# Residue replacements in a minibinder for a NIPSNAP protein

The target is a NIPSNAP protein from Bacteroidota, or possibly one domain of it. Its binding site spans several beta strands and the helices and loops beside them.

Target sequence: MKNIKKGIIEIRTYHLKENSGKLFHKIINEKSIPMHKRWNICVLAYGNSITDQDSYFLVRHYQNIEEKKISQDSFYGSDEWKLGPRESIISFIENSIDIVIPFNKEIKTILINLNIK

Starting binder, 93 residues: DERERFERVLRLLEEKLRRKVESGKMSPEQARRRFSAYRNAYYNLEALAGQLQESNARPLSEEQIRELKSIAFEALARKALSDDDDDDDDFDA

Modelled complex:
């Protein structure tokens, strides 16, 4: 069993082109999230901001910074990404910032509950 | 308060970016895009914290949400004011 007390949480935030938030979410939900599952990448939460449909977040868990880099280099450098959803997804993004915070189980529980809706 | 604290961070970021433009390390357009990205990230994180408060999930108190928000904003501030150059065109989702 993996030690859930260790690791990091990446919170990536996006600002999207005006009025593109709903279509972006559809594409993320239909293309990106299933690919994350196939690649065994732990997505804790994703979706549009409740105050701005053109703001978006993606929250992922990694064991450490090195795993995050290796995982993301592999995932986003893959033919599956580049020849699949990449162009349709990145075309909506005006800017993106990610931060990393320490993992704890309370944060995981809350973030997972956002997805239940 | 927390808004005033982040506004101070944005002023420090603006000053840092101005110095990079003046030294030729960054174009004015690149500086504007980076400033906007961090300001948008702040508002996005603030909205995420609000979603946690409005959620039907009840594992965290108001104090715990405040602590999570503080940790996230500190991480954002540290990244914004870091001297390391970030890759700026890696739009991945």
């Amino acid at each position: 069993m993996k030690n859930i007390k260790k690791g990091i949480i990446e919170i990536r935030t996006y600002h999207l082109k005006e009025n593109s938030g709903k279509l972006f979410h559809k594409i993320i939900n239909e293309k990106s999230i299933p690919m994350h599952k196939r690649w065994n990448i732990c997505v804790l939460a994703y979706g549009n901001s409740i105050t701005d449909q053109d703001s978006y977040f993606l929250v992922r868990h990694y064991q450490n910074i090195e795993e995050k880099k290796i995982s993301q280099d592999s995932f986003y450098g893959s033919d599956e990404w580049k020849l699949g959803p990449r162009e349709s997804i990145i075309s909506f993004i005006e800017n993106s910032i990610d931060i990393v915070i320490p993992f704890n189980k309370e944060i995981k529980t809350i973030l997972i509950n956002l997805n239940i809706k | 308060d927390e808004r005033e604290r982040f506004e101070r961070v944005l002023r420090l970021l603006e000053e840092k970016l101005r110095r990079k433009v003046e030294s030729g390390k960054m174009s004015p357009e690149q500086a504007r895009r980076r400033f906007s990205a961090y300001r948008n990230a702040y508002y996005n994180l603030e909205a995420l914290a609000g979603q946690l408060q409005e959620s039907n999930a009840r594992p965290l108190s108001e104090e715990q949400i405040r602590e999570l928000k503080s940790i996230a904003f500190e991480a954002l501030a540290r990244k914004a004011l870091s001297d390391d150059d970030d890759d700026d065109d890696d739009f991945d989702a």

All structures and effects described here come from computation, not from experiment. Each trial modifies the best design so far and is compared with it; replacements carry forward only where stated.

## Trial 1: Ala41Thr, Asn44Asp

Q: In binder helix 2, Ala41 touches target Ile97, while Asn44 touches target Thr13 and hydrogen-bonds to the Tyr56 backbone. What do threonine and aspartate do here?

A: Predicted binding is much weaker. Thr41 hydrogen-bonds to target Thr13, and Asp44 to target His15 and Ser55. These bonds may not repay the cost of stripping water from polar groups.

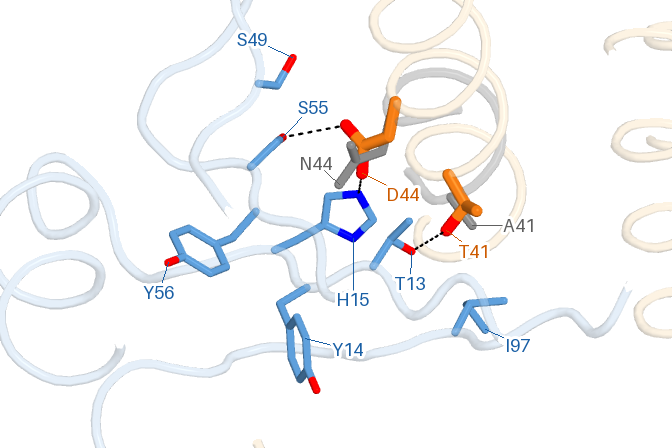
Asn44Asp and Ala41Thr, with old side chains gray, new ones orange, and target residues including Thr13, His15 and Ser55 blue. Throughout, dashed lines are the polar contacts of just the one model drawn; the text follows the consensus of the predictions, so the two can differ.

## Trial 2: Ala75His, Lys79Leu

Q: In binder helix 3, Ala75 rests on target Ile99, and Lys79 forms a salt bridge and hydrogen bond with target Asp98. How do histidine and leucine fare?

A: The modelled interaction gets far weaker. His75 hydrogen-bonds to the backbone of target Val100, but Leu79 only grazes the surface. Losing the charge pair is a plausible cause, as is histidine's bulk.

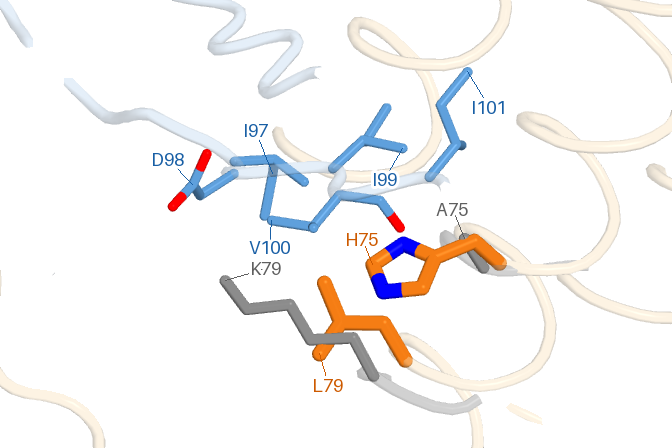
Ala75His and Lys79Leu beside target Asp98, Ile99 and Val100.

## Trial 3: Tyr38Arg, Asp92Ser

Q: Binder Tyr38 touches target Ile97; Asp92, in the binder's tail, contacts target Tyr14 and Tyr76. What follows from arginine and serine?

A: The predicted effect is negative. Ser92 adds hydrogen bonds, including one to target Arg12. Arg38 still touches target Ile97, but binder Ala37 and Ala41 no longer do, suggesting that helix 2 sits less snugly.

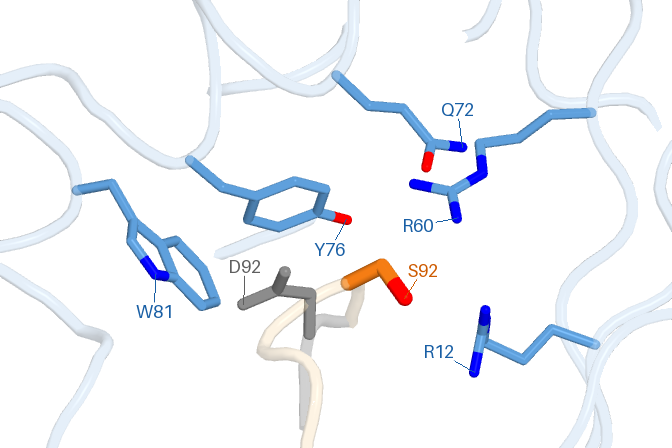
Asp92Ser with target Arg12, Arg60 and Tyr76.

## Trial 4: Ala37Ile, Leu45Ile

Q: Binder Ala37 meets target Asn95 and Ile97, and Leu45 covers target Ile11, Thr13 and Ile99. What if both become isoleucine?

A: This pair comes out far behind in the prediction. Ile37 keeps the same partners, whereas Ile45 retains only target Ile99. Isoleucine branches near the backbone, which may spoil the fit and also suits helices less well.

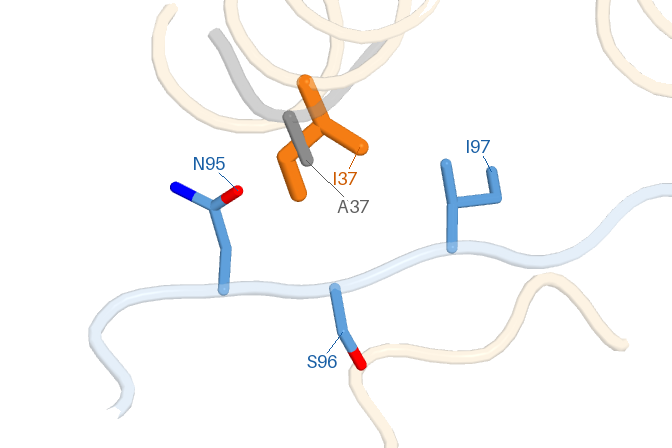
Ala37Ile against target Asn95, Ser96 and Ile97.

## Trial 5: Ala47Glu, Phe91Ile

Q: Binder Ala47 skims the target's Ser49–Thr51 loop, and Phe91 lies against target Ile90, Ile93 and Asn95. How do glutamate and isoleucine compare?

A: Predicted affinity is about the same. Glu47 hydrogen-bonds to the loop, while Ile91 touches only target Ile93. A gain may offset a loss, or neither may matter much.

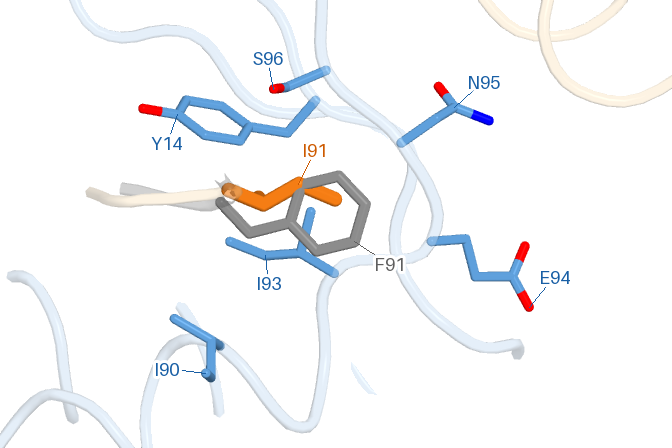
Phe91Ile near target Ile90, Ile93 and Asn95.

## Trial 6: Ser36Leu, Tyr38Phe, Ala72Asp

Q: Binder Ser36 has no stable target partner, Tyr38 touches target Ile97, and Ala72 brushes target Ile99 and Ile101. What happens with leucine, phenylalanine and aspartate?

A: Predicted binding is far weaker, and the binder cannot be placed reliably, so contacts offer no explanation. A charge beside two isoleucines is one suspect.

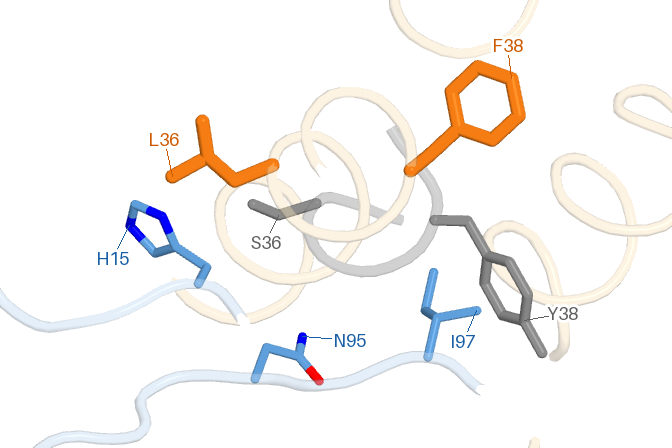
Tyr38Phe and Ser36Leu with target His15, Asn95 and Ile97.

## Trial 7: Leu45Phe, Leu48Lys

Q: Binder Leu45 contacts target Ile11, Thr13 and Ile99, and Leu48 leans on target Phe57. What is the effect of phenylalanine and lysine?

A: The predicted effect is strongly negative. The binder's position is too uncertain to assign contacts. A rigid ring might crowd this largely nonpolar patch, and burying lysine's charge would probably be costly.

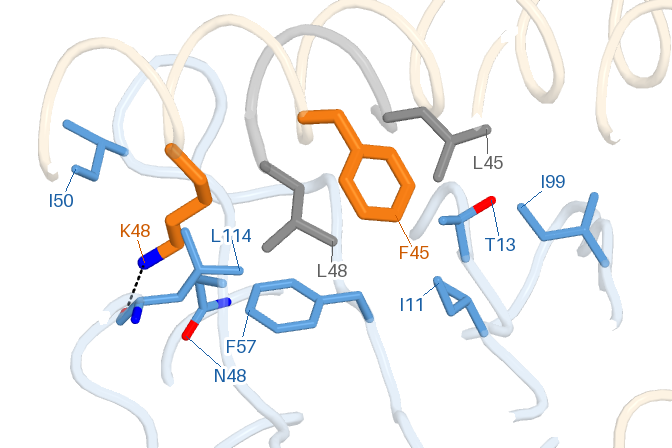
Leu45Phe and Leu48Lys with target Ile11, Phe57 and Ile99.

## Trial 8: Asn44Val, Ala93Val

Q: Binder Asn44 contacts target Thr13 and the Tyr56 backbone; the terminal Ala93 contacts target Tyr14 and Ser32. What does valine at both positions do?

A: Predicted binding is stronger, and both replacements carry forward. Val44 trades a hydrogen bond for contact with target Phe57, and Val93 reaches target Phe24, Ile28 and Ile89. Binder Asn40 also gains hydrogen bonds to target Tyr14 and Ser55. Added nonpolar contact probably helps, though this trial cannot separate the two valines.

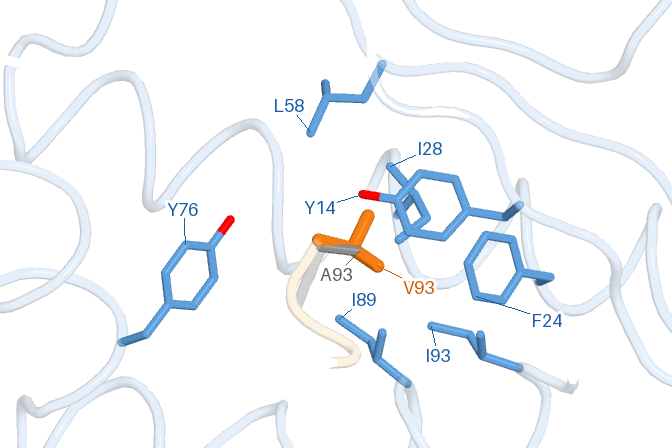
Ala93Val among target Tyr14, Phe24, Ile28 and Ile89.

## Trial 9: Leu48Val, Asp92Glu

Q: Binder Leu48 touches target Phe57. Asp92 rests on target Tyr76, its backbone bonding to target Arg12 and Tyr14. How do valine and glutamate fare?

A: Predicted affinity is lower. Val48 adds target Leu114, and Glu92 gains a salt bridge with target Arg86 and a hydrogen bond to Trp81. These gains do not explain the result, though binder Phe91 and Val93 lose some packing.

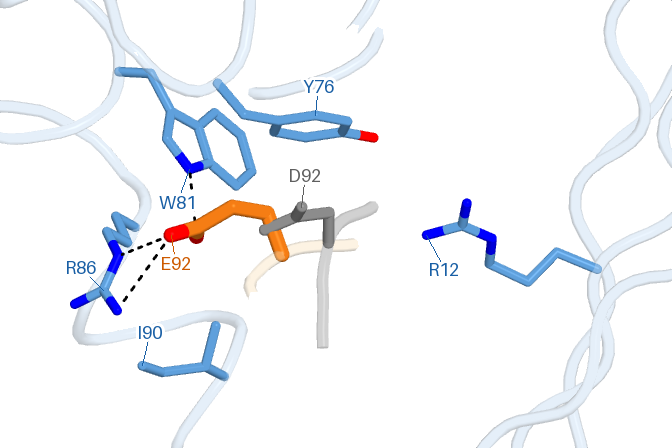
Asp92Glu with target Tyr76, Trp81 and Arg86.

## Trial 10: Leu68Phe, Asp92Ile

Q: Binder Leu68, in helix 3, touches target Ile107, and Asp92 lies on target Tyr76. What do phenylalanine and isoleucine bring?

A: The design comes out ahead in the prediction, so both are kept. Phe68 reaches target Ile11, while Ile92 fits against target Arg12 and Tyr76. The likely reading is that these surfaces reward nonpolar bulk; even arginine offers a hydrocarbon stem to lean on.

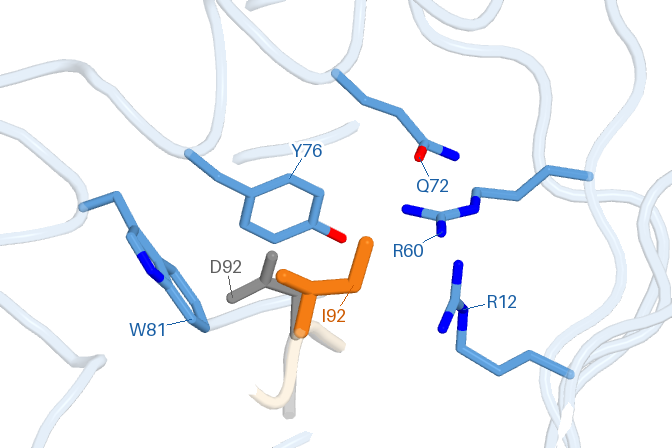
Asp92Ile beside target Arg12 and Tyr76.

## Trial 11: Leu48Met, Gln64Ala, Ile92Tyr

Q: Binder Leu48 contacts target Phe57 and Leu114, Gln64 grazes target Glu106 and Ile110, and Ile92 meets target Arg12 and Tyr76. What about methionine, alanine and tyrosine?

A: The modelled interaction gets stronger, and all three stay. Met48 adds target Ile11, Ala64 settles against target Glu106 and Ile110, and Tyr92 extends to target Gln72. A flexible chain, a closer helix and a broad ring may each improve the fit.

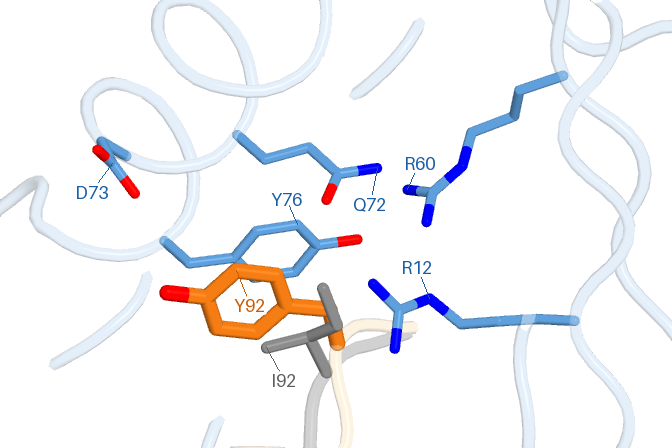
Ile92Tyr with target Arg12, Gln72 and Tyr76.

## Trial 12: Ala47Asp, Val93Ala

Q: Binder Ala47 touches target Thr51, and Val93 nestles among target Tyr14, Ile28 and Ile89. What changes with aspartate and alanine?

A: Predicted binding hardly moves. Asp47 hydrogen-bonds to target Ile50 and Thr51. Ala93 loses target Ile28 and Ile89 but keeps its backbone bonds to target Ser32 and Tyr76, which may suffice to hold the tail.

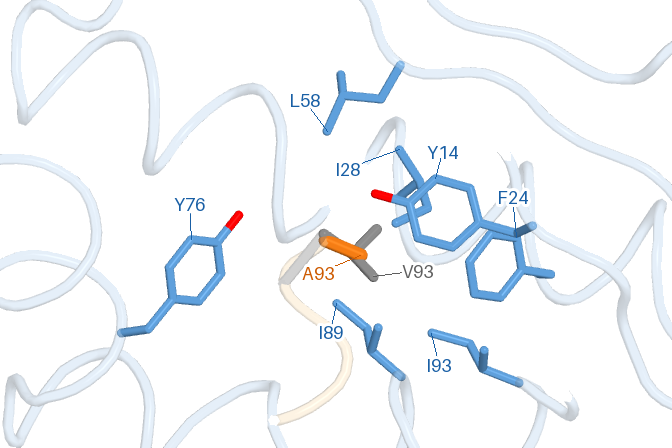
Val93Ala among target Tyr14, Ile28 and Ile89.

## Trial 13: Ala47Asp, Asp90Glu

Q: Binder Ala47 meets target Thr51, while Asp90 only brushes target Ile90. How do aspartate and glutamate perform?

A: The predicted effect is neutral. Asp47 again bonds to the target loop, and Glu90 finds no lasting partner. With binder Val93 retained this time, those bonds seem to add little, perhaps because water competes for them.

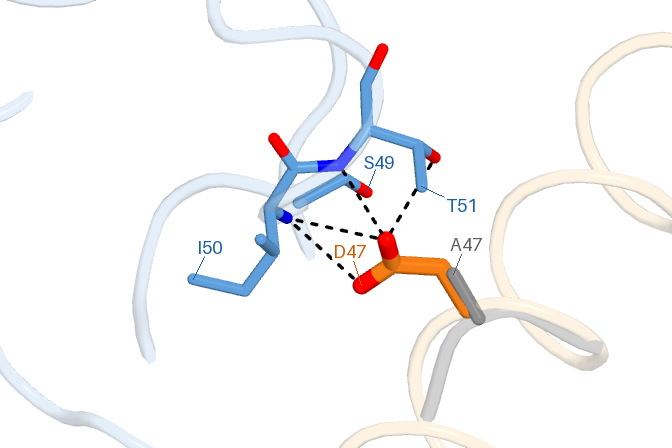
Ala47Asp beside target Ser49, Ile50 and Thr51.

## Trial 14: Ala41Met, Pro59Val, Val93Ala

Q: Binder Ala41 touches target Ile97, Pro59 has no regular target partner, and Val93 contacts target Tyr14, Ile28 and Ile89. What do methionine, valine and alanine do?

A: The design comes out about level in the prediction. Met41 spreads onto target Thr13, Asp98 and Ile99, Val59 stays unengaged, and Ala93 sheds packing. Binder Leu45 loses target Ile99, so methionine may merely redistribute contact.

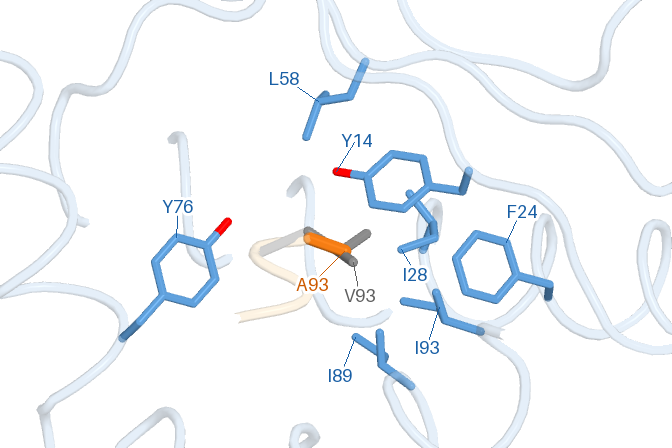
Val93Ala near target Tyr14, Tyr76 and Ile89.

## Trial 15: Ala47Asp, Ser82Ala, Val93Ala

Q: Binder Ala47 rests on target Thr51, Ser82 lacks a consistent contact, and Val93 meets target Tyr14, Ile28 and Ile89. What follows from aspartate and two alanines?

A: Predicted affinity is essentially unchanged. Asp47 and Ala93 behave as in trial 12, and Ala82 remains unengaged, suggesting that this loop position contributes little.

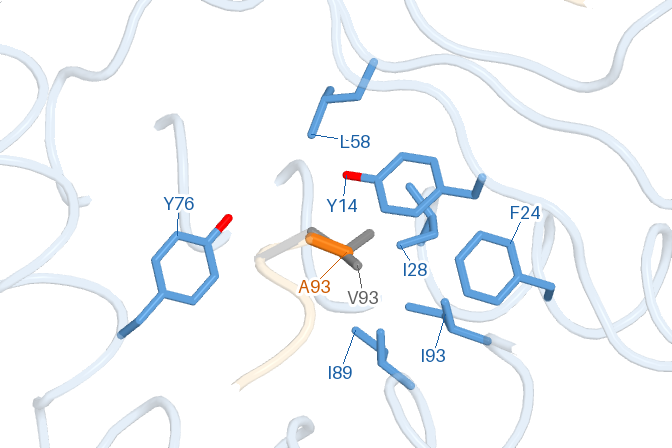
Val93Ala with target Tyr14, Phe24 and Ile28.

## Trial 16: Ser36Gly, Asp90Glu, Val93Ala

Q: Binder Ser36 skims target Asn95, Asp90 skims target Ile90, and Val93 touches target Tyr14, Ile28 and Ile89. How do glycine, glutamate and alanine compare?

A: The modelled interaction holds roughly steady. Gly36 makes no lasting contact, the Glu90 backbone bonds to target Ser96, and Ala93 keeps its backbone bonds. The altered side chains appear peripheral.

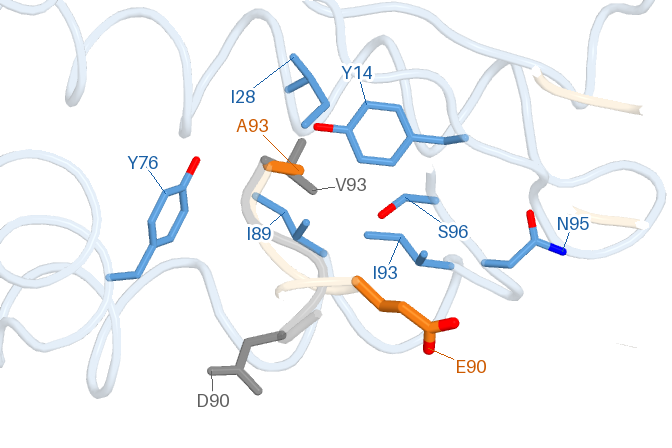
Val93Ala and Asp90Glu with target Tyr14, Asn95 and Ser96.

## Trial 17: Leu52Glu, Ala72Gly

Q: Binder Leu52 lies against target Ile110, Asn113 and Leu114, and Ala72 grazes target Ile99 and Ile101. What happens with glutamate and glycine?

A: Predicted binding is weaker. Glu52 hydrogen-bonds to target Asn113 but loses Leu114, and binder Glu67 sits near the like-charged target Glu106. Charge probably suits this greasy helix face poorly, and Gly72, still at the margin, may loosen helix 3.

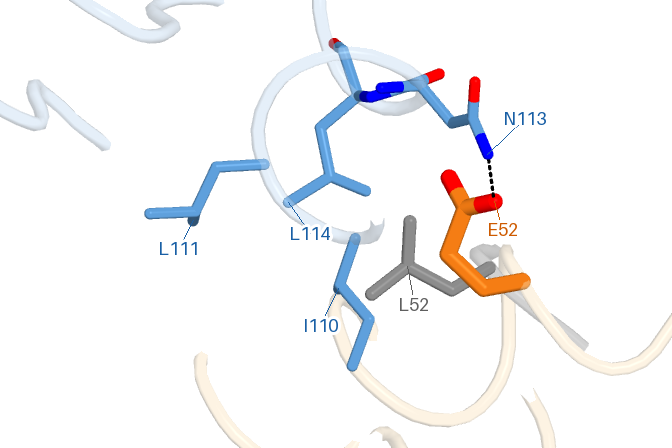
Leu52Glu against target Ile110, Asn113 and Leu114.

## Trial 18: Leu60Val, Tyr92Phe, Val93Ala

Q: Binder Leu60 touches target Ile110 and Asn113; Tyr92, target Arg12, Gln72 and Tyr76; and Val93, target Tyr14, Ile28 and Ile89. What do valine, phenylalanine and alanine change?

A: Little changes in predicted binding. Val60 keeps both partners, Phe92 still lies on target Tyr76, and Ala93 on target Tyr14. The hydroxyl of binder Tyr92 thus appears dispensable.

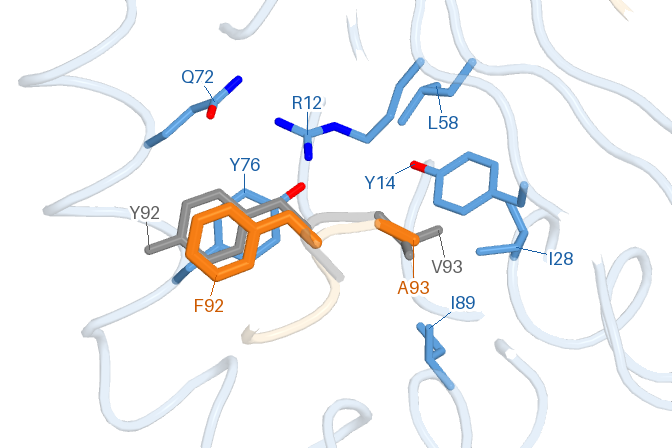
Val93Ala and Tyr92Phe with target Arg12, Tyr14 and Tyr76.

## Trial 19: Phe91Pro, Val93Ala

Q: Binder Phe91 covers target Ile90, Ile93, Asn95 and Ser96, and Val93 meets target Tyr14, Ile28 and Ile89. How do proline and alanine fare?

A: The prediction is close to a tie. Pro91 touches target Tyr14, Ile90 and Ile93, and its backbone bonds to target Arg12 and Tyr14. Binder Tyr92 gains bonds to target Arg60 and Asp73. These may compensate for the smaller side chains.

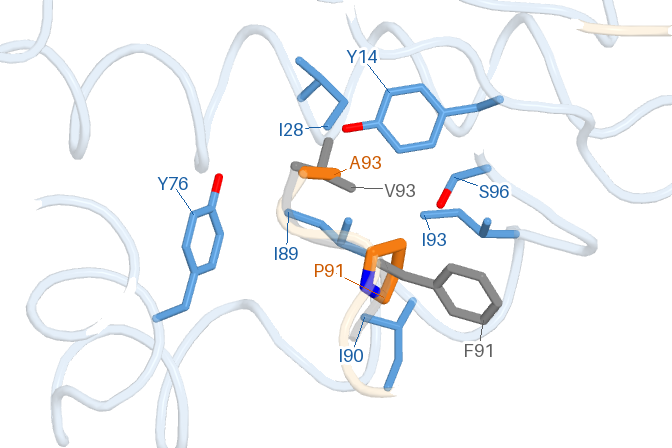
Val93Ala and Phe91Pro with target Tyr14, Ile90 and Ile93.

## The resulting design

The best design overall comes from trial 11 and carries Asn44Val, Leu48Met, Gln64Ala, Leu68Phe, Asp92Tyr and Ala93Val. Its predicted binding is far stronger than the starting design's, and its interface is modelled with confidence.

Final sequence: DERERFERVLRLLEEKLRRKVESGKMSPEQARRRFSAYRNAYYVLEAMAGQLQESNARPLSEEAIREFKSIAFEALARKALSDDDDDDDDFYV

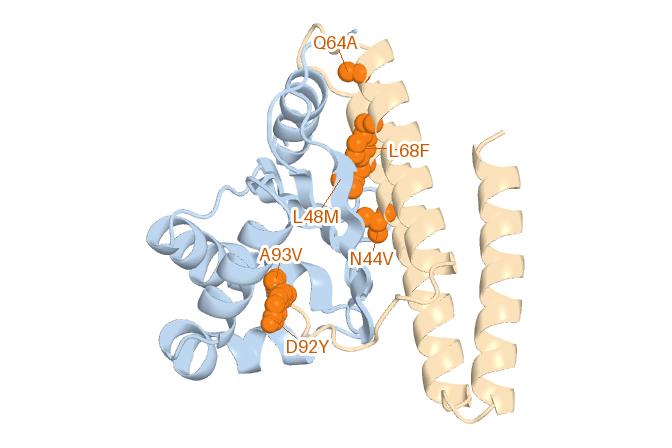
The final complex, with the target pale blue, the binder pale orange and side chains that differ from the start as orange spheres.

## What this target wants from a binder

The predictions favor nonpolar coverage of the target's strands: binder Val44, Leu45, Met48 and Phe68 over target Ile11, Phe57, Ile99 and Ile101. Binder Leu52, Leu60 and a small Ala64 extend this onto the target helix around Ile110, while binder Lys79 pairs with target Asp98.

In the binder's tail, they favor an aromatic residue at 92 against target Tyr76, supported by backbone hydrogen bonds. Position 93 accepts alanine or valine, and 47, 90 and 91 tolerate change.

Because replacements came in groups, individual roles remain inferences. Still, the predictions argue against charges at binder positions 44, 48, 52 and 72, reshaping Leu45, or removing Lys79. Extra hydrogen bonds alone are a poor guide to predicted affinity here.